Target, an MmcQ/YjbR family DNA-binding protein from Alphaproteobacteria: MIRFRVPEGTATRMTPAAIDRFCRSLRGATRVVQWEGVIVFKVGGKMFAMLPRDDDGSGRELWFKADDAYYDTMKNAPGFRPCPYLARAHWVAVAQPARLPVDQIRAYIRRAHAVIAARLPRKTQLALGFEPPPRQVRRPPRGFDRMR

Starting binder, a 94-residue minibinder: MEEIYGLGDNEEELIELIKEAIKLVEKVEEEIENKENMSEEDKKILRLAEKARKQLREYVSKGKFGVKLEDVIMYLFYLPWRYKKSEERKRRKR

Predicted complex (target, then binder):
């Protein structure tokens, strides 16, 4: 009976399929297959993560936007490195994401999504369902902000 | 120094990334074109690079510095990485 149980490692590892499902679950995220097989994840049209494929399609790395505050620490973490050619933009690459803790990879992807989403125009954030900061209600009662 | 989010919200930073990406892609194209025998992957990389540069010129000439230009810039960085992986695989098979 126990020998037919799904291994805990499979449930706790970020395979390309698990990364795909997780990225798609994030608020306002879209999935696009671009550049002849690269899976790209966007929020408001801006990229926050992607799964590039090599020429034979066998392996997939995870590339994602690092929070600028954590980039220097993140790029030096085991299994992480500056994204090839994109280090100045603070993108990070993980060659074998399935070998790293699921919660760590999920946290970094969630942060990538949050960092990119926060830079979207306010109207785009609202259209995607992000909660803006509360507006001041002491403005004149001319109906704009007060009629919410 | 300005903070950079995503590829950039700063036109100056995007222009610098464009220059770097073009240099990298041109080096890859020159290496491929000097080969005696191009692989199918080599030929595909040349076609993709030409398409990407055409899109880049269109967006830059129209002054469209937005998310679609960032897509093309990222693509131009991806192609050299893809080529490098293809070359590494060929060496292991020999």
């Amino acid at each position: 009976m126990i020998r037919f149980r799904v291994p805990e490692g499979t449930a706790t590892r970020m395979t390309p399929a698990a990364i795909d499902r997780f990225c798609r679950s994030l608020r306002g995220a879209t999935r696009v297959v671009q550049w002849e097989g690269v899976i790209v994840f966007k929020v408001g049209g801006k990229m926050f993560a992607m799964l590039p494929r090599d020429d034979d399609g066998s392996g997939r790395e995870l590339w994602f936007k690092a929070d600028d505050a954590y980039y220097d620490t993140m790029k030096n973490a085991p299994g992480f490195r500056p994204c090839p050619y994109l280090a100045r933009a603070h993108w990070v690459a993980v060659a074998q994401p399935a070998r790293l803790p699921v919660d760590q990879i999920r946290a970094y992807i969630r942060r990538a999504h949050a960092v990119i989403a926060a830079r979207l125009p306010r109207k785009t954030q609202l259209a995607l369902g992000f909660e803006p900061p509360p507006r001041q209600v002491r403005r004149p009662p001319r109906g704009f902000d007060r009629m919410r | 120094m300005e903070e950079i989010y995503g590829l950039g919200d700063n036109e100056e930073e995007l222009i610098e990334l464009i220059k770097e990406a073009i240099k990298l892609v041109e080096k890859v194209e020159e290496e491929i074109e000097n080969k005696e025998n191009m692989s199918e992957e080599d030929k595909k990389i040349l076609r993709l690079a030409e398409k990407a540069r055409k899109q880049l010129r269109e967006y830059v000439s129209k002054g469209k510095f937005g998310v679609k230009l960032e897509d093309v810039i990222m693509y131009l960085f991806y192609l050299p990485w893809r080529y490098k992986k293809s070359e590494e695989r060929k060496r292991r098979k020999r």

The site combines strands carrying the target's V38, M47, M50, W63 and W91 with loops carrying W35, P52, Y85 and L86. Around these mostly nonpolar residues lie charged ones, including E36, K42, K46 and R88. The binder lays helix 3 across the site, with helix 1 near R88 and helix 2 near E36.

All structures and outcomes here are computed, and none has been confirmed by experiment. Mutations are always in the binder, and each round is compared with the baseline, the best design so far.

Round 1 is Y78E, in helix 3, where the tyrosine rests against the target's W35, V38 and P52. With this mutation, predicted affinity drops sharply. No reliable pose emerges, probably because a charged carboxylate is a poor substitute for a ring among nonpolar neighbors.

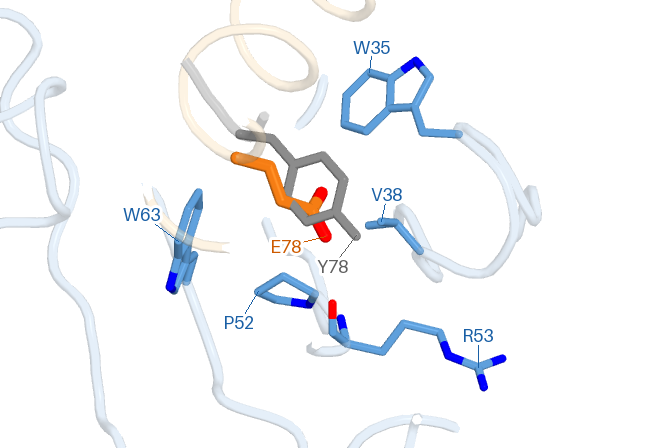
Y78E laid onto the earlier pose near the target's W35, V38 and P52, with the old side chain gray, the new one orange and target residues blue. Dashes in these pictures mark polar contacts in a single prediction; some don't hold up in repeat predictions, and the text doesn't count them.

Round 2 makes P80A, replacing a helix 3 proline that touches the target's Y85. Next to the baseline, the variant is predicted to bind better, and it is carried forward. Alanine keeps the contact, and the binder's W81 now reaches Y85 too. Proline lacks the backbone NH that helices use for hydrogen bonding, so alanine likely steadies this stretch.

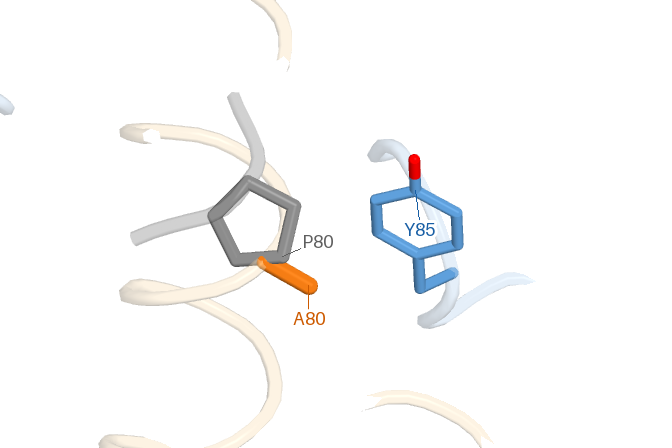
P80A beside the target's Y85.

Round 3 tries I4D+L48Y. I4, in the N-terminal loop, has no lasting target contact, while L48 in helix 2 leans on the target's E36. Computed binding improves, and the pair joins the baseline. D4 stays free, and Y48 both packs against E36 and hydrogen-bonds to it. That bond is a plausible source of the gain, though neither mutation is tested alone.

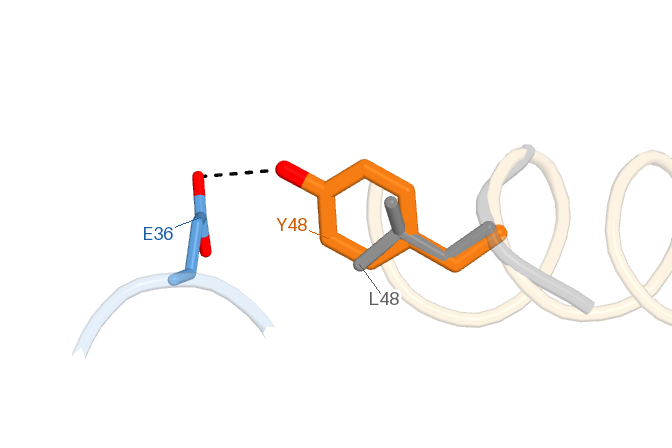
L48Y beside the target's E36.

Round 4 is Y75M, at a helix 3 tyrosine lying against the target's W35. Where this swap is made, predicted affinity slips. Methionine still touches W35, but a flexible chain may fit the flat indole less well than a ring does.

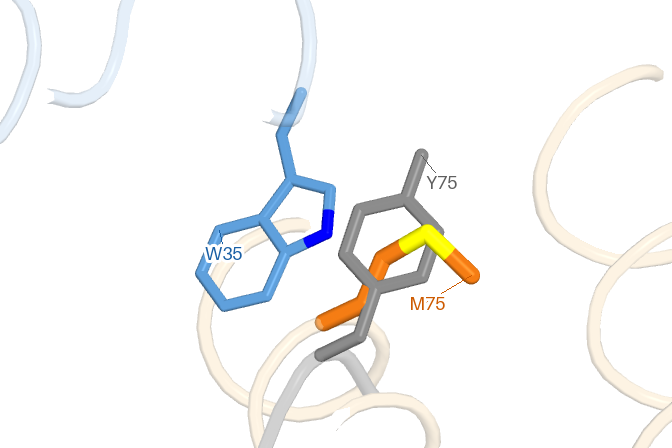
Y75M beside the target's W35.

Round 5 combines L24R+Y78H. L24 in helix 1 contacts the target's Y85, and Y78 here meets W35, V38 and W63. The variant is predicted to bind far worse than the baseline, and it finds no dependable pose. Both mutations make nonpolar contacts more polar, so either could be responsible.

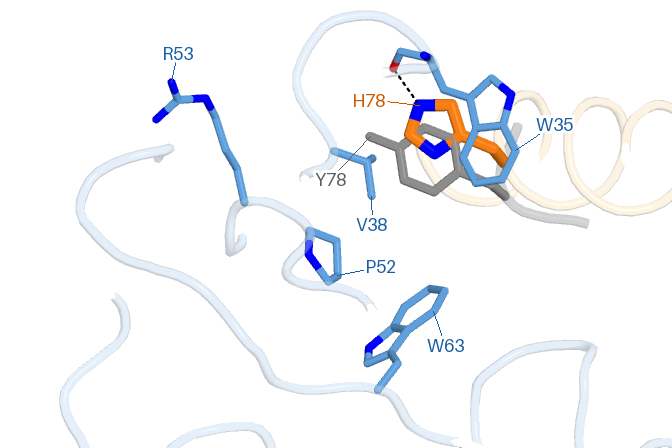
Y78H with the target's W35, V38, P52, R53 and W63.

Round 6 makes L69I+E70D in helix 3. L69 has no steady partner on the target, and E70 forms a salt bridge with its K46. Computed binding is essentially unchanged, so the baseline stands. I69 remains out of contact and the shorter D70 still reaches K46, which suggests either acid can serve.

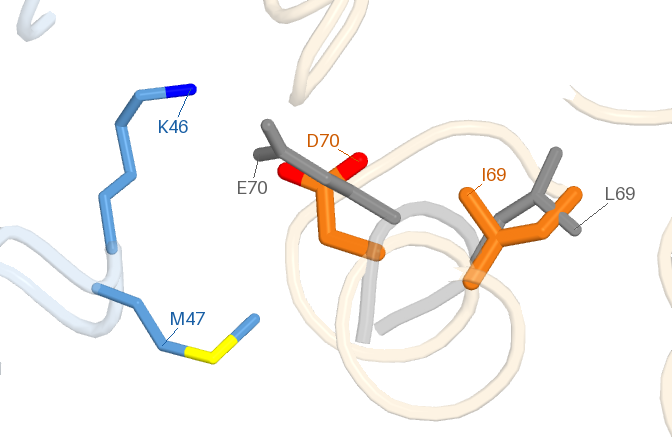
L69I+E70D near the target's K46 and M47.

Round 7 tests E2N, at an N-terminal glutamate that makes no regular contact with the target. Predicted affinity is preserved, and the mutation is not kept. Asparagine finds no partner either, so this charge seems to matter little.

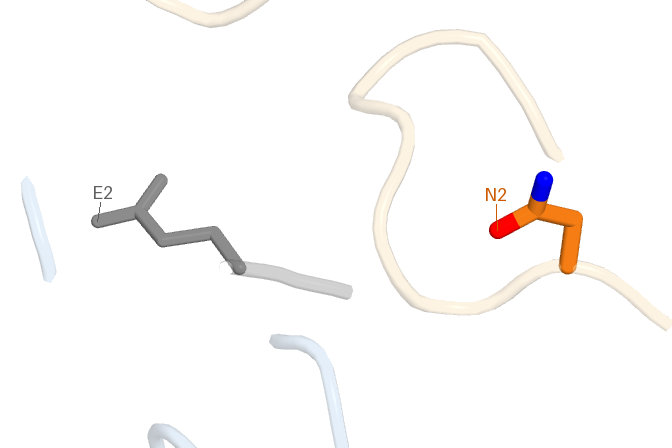
E2N, with the old binder laid onto the new pose and no target residue close enough to draw.

Round 8 pairs Y48N+D71P. Y48 hydrogen-bonds to the target's E36, while D71 in helix 3 forms a salt bridge with K42 and touches M47. Against the baseline, the variant is predicted to bind much worse. N48 only grazes E36, and P71 merely brushes Q34, W35 and M47. The lost polar bonds and a proline in the helix could all contribute.

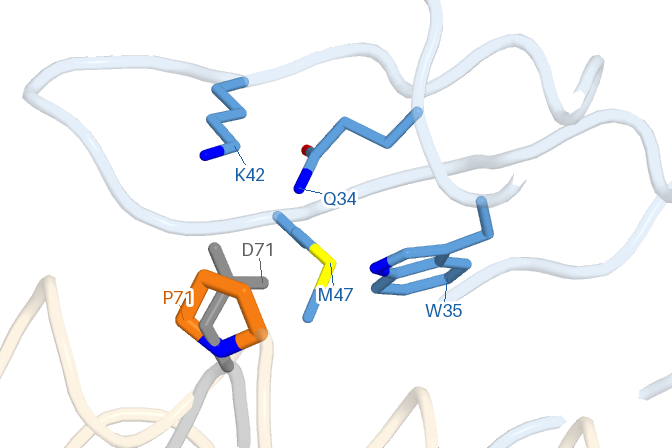
D71P among the target's Q34, W35, K42 and M47.

Round 9 is L17F+L69I. L17 in helix 1 sits against the target's R88, and L69 makes no stable target contact. Computed binding stays about level, and the baseline holds. F17 extends to A89 as well as R88, so there seems to be room for a ring but little reward.

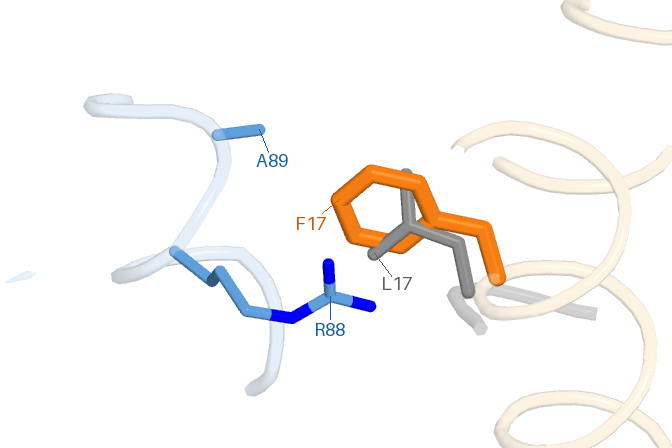
L17F beside the target's R88 and A89.

Round 10 brings D9V+E16L+E70D. D9 in the N-terminal loop and E16 in helix 1 have no steady target contacts, and E70 pairs with the target's K46. Predicted affinity climbs, and all three are carried forward. The pose shifts: V9 packs against A89, L16 lies along R88, the binder's E13 gains a salt bridge to R88, and D70 keeps K46. Since E70D made little difference alongside L69I, the new nonpolar contacts are the likelier cause, though their shares cannot be separated.

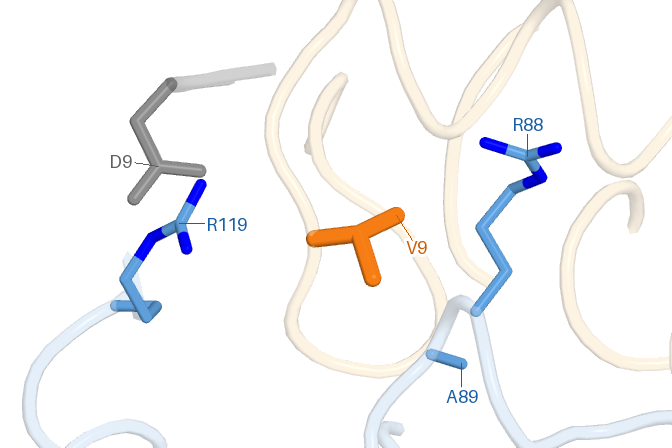
D9V near the target's R88, A89 and R119, with the old binder laid onto the new pose.

Round 11 tries K19M+E20D+W81I. In helix 1, K19 has no target partner and E20 forms a salt bridge with the target's R88. W81 in helix 3 nestles against P52, W63 and P84. The variant is predicted to bind far worse than the baseline. M19 stays free and D20 keeps the bridge, but I81 touches only Y85, and the binder's E13 loses R88. Removing the broad tryptophan ring is the leading suspect, though it is not isolated.

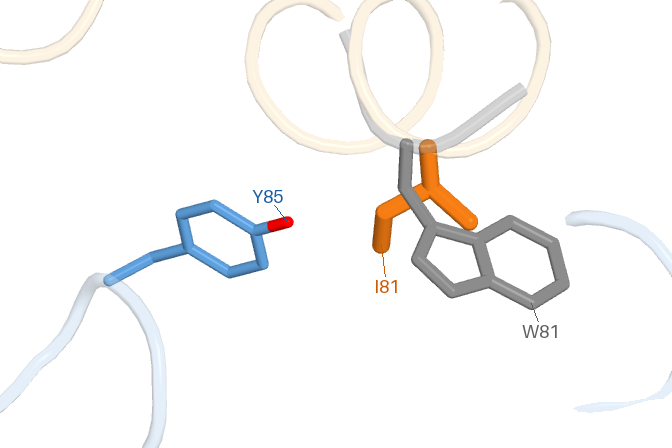
W81I beside the target's Y85, with the old binder laid onto the new pose.

Round 12 applies Y78E to the current baseline, where the tyrosine contacts the target's W35 and V38. Computed binding is greatly weakened. This time there is a pose, with E78 against V38, M50, P52 and W63 and no longer on W35. Those neighbors offer no countercharge, so burying the acid is probably costly however well it fills the space.

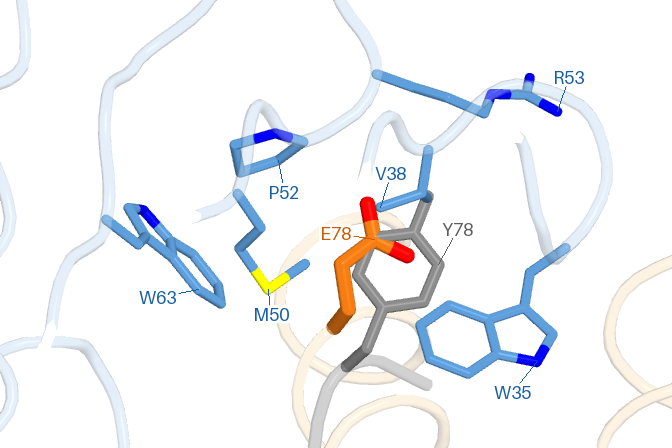
Y78E among the target's W35, V38, M50, P52 and W63.

Round 13 makes M1S+Y75E. M1 has no consistent target contact, and Y75 rests on the target's W35. With these mutations, predicted affinity falls steeply. S1 remains free and E75 still touches W35, while the binder's D70 loses its bridge to K46. Together with Y75M, this suggests that W35 prefers an aromatic partner, although M1S is not tested separately.

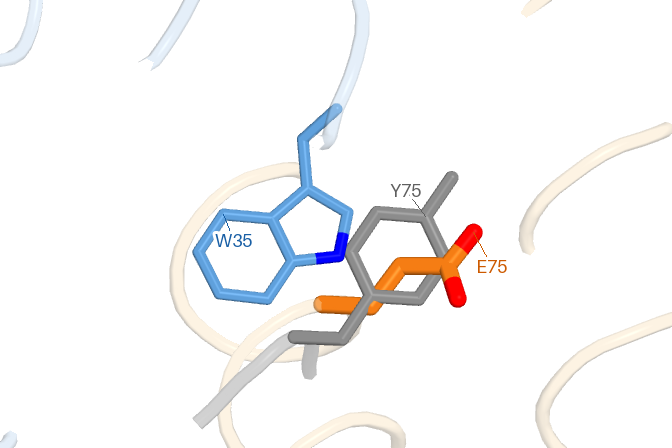
Y75E beside the target's W35.

Round 14 is I18A, at a helix 1 isoleucine touching F144 in the target's C-terminal tail. The variant is predicted to bind better than the baseline and replaces it. A18 has no steady target contact, but the binder's L7 now packs against the target's W91, and its M74 reaches W63. The smaller side chain may let the binder settle differently, though the local contacts do not explain the gain.

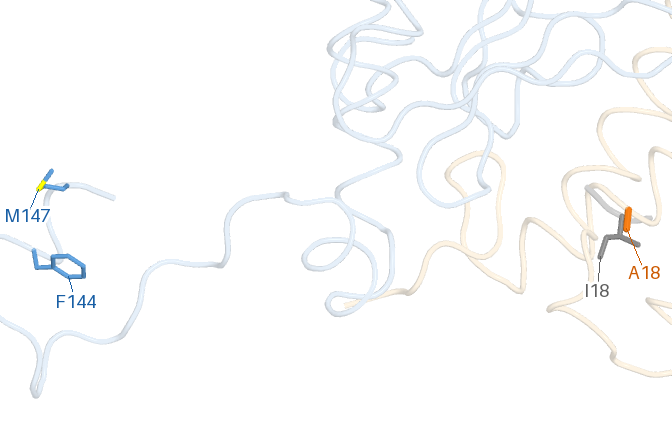
I18A near the target's F144 and M147.

Round 15 combines K44Y+M74K+Y75F. K44 in helix 2 hardly reaches the target's E36, and Y75 lies on W35. M74 in helix 3 is surrounded by W35, M47, M50, W63, L86 and W91. Computed binding is far weaker, with no trustworthy pose. A lysine charge in that hydrophobic pocket is the most likely cause, and the other two mutations cannot be judged separately.

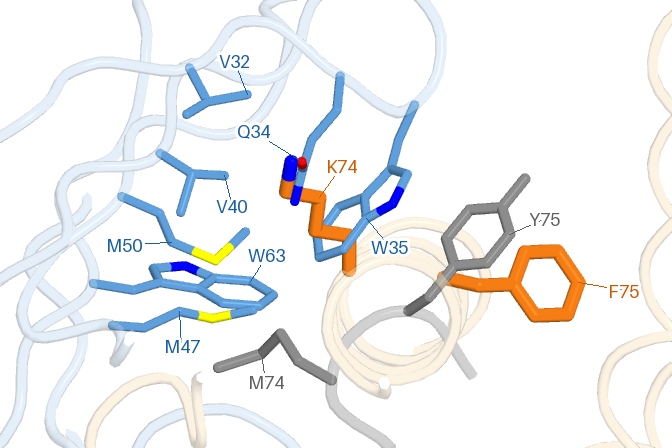
M74K+Y75F laid onto the earlier pose, near the target's W35, M47, M50 and W63.

Round 16 tests E2Q+A80P. E2 is free of the target, and A80 contacts its Y85. Predicted affinity slips. Q2 finds no partner and P80 still touches Y85. The result mirrors round 2 and, as E2N had little effect, points to proline disturbing helix 3.

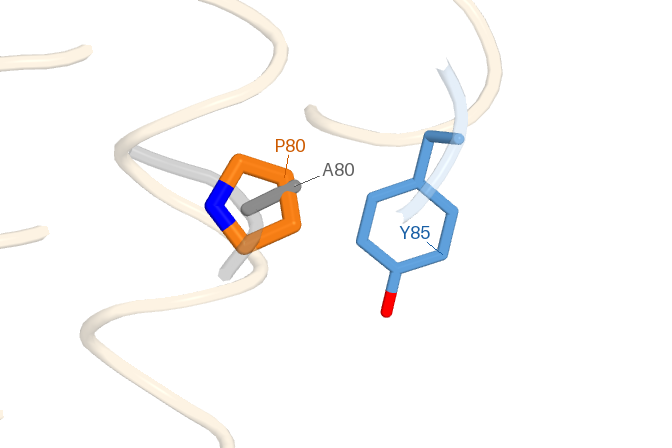
A80P beside the target's Y85.

Round 17 makes Y5V+L7V in the N-terminal loop. Y5 just skims the target's K46, while L7 packs against W91 and forms a backbone hydrogen bond with it. The variant is predicted to bind much worse than the baseline. Neither valine holds a contact, the binder's V9 leaves A89, and its M74 loses W35 and M50. Shorter, beta-branched side chains may unseat the loop and disturb the core, though the blame cannot be divided.

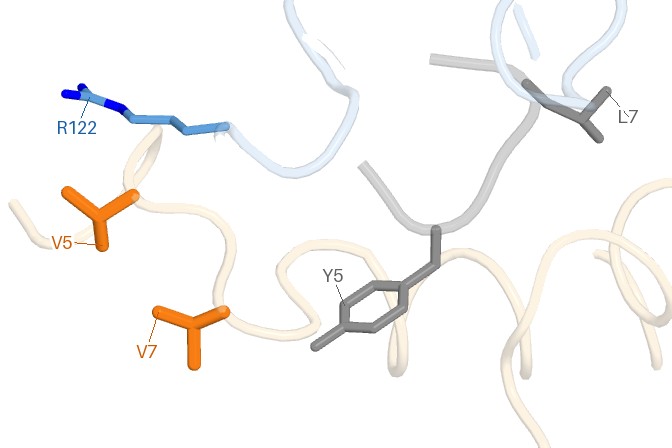
Y5V+L7V near the target's R122, with the old binder laid onto the new pose.

Round 18 is Y83F, at a helix 3 tyrosine with no lasting target contact. Computed binding is about the same, and the baseline stays. F83 also has no partner, so the hydroxyl appears dispensable.

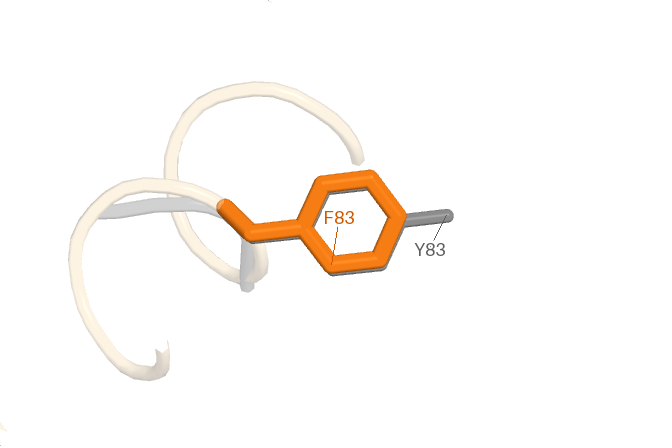
Y83F, with no target residue close enough to draw.

The best design overall comes from round 14 and carries I4D+D9V+E16L+I18A+L48Y+E70D+P80A. It is predicted to bind far better than the starting binder, with a confidently modelled interface.

Final binder: MEEDYGLGVNEEELILLAKEAIKLVEKVEEEIENKENMSEEDKKILRYAEKARKQLREYVSKGKFGVKLDDVIMYLFYLAWRYKKSEERKRRKR

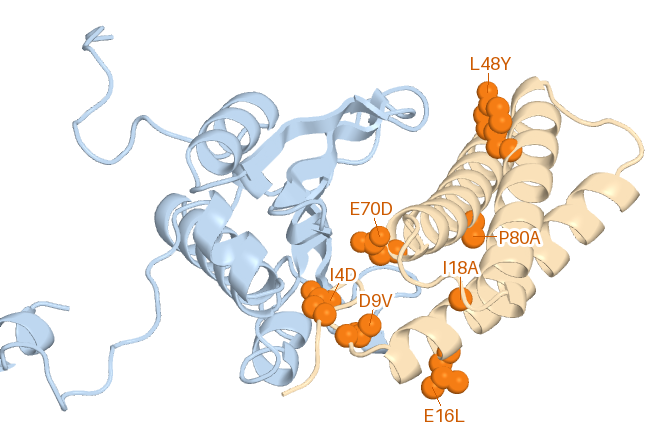
The final complex, with the target pale blue, the binder pale orange and side chains that differ from the start as orange spheres.

For this target, the predictions favor a helix 3 with a large hydrophobic face. Methionine at binder position 74 fills the pocket around the target's M47, M50 and W91. Tyrosines at 75 and 78 meet W35, and tryptophan at 81 covers P52, W63 and P84. Alanine suits position 80 better than proline. The evidence is most direct for 75, 78 and 80, since 74 and 81 change only alongside other mutations.

Around that core, the favored design places acids at binder positions 20 and 71 opposite the target's R88 and K42, and a tyrosine at 48 to hydrogen-bond with E36. Nonpolar residues at 7, 9 and 24 meet the target's W91, A89 and Y85, while position 18 does better small. The predictions argue against charges at 74, 75 or 78, prolines within helix 3, and trimming the side chains at 81 or in the loop at 5 and 7.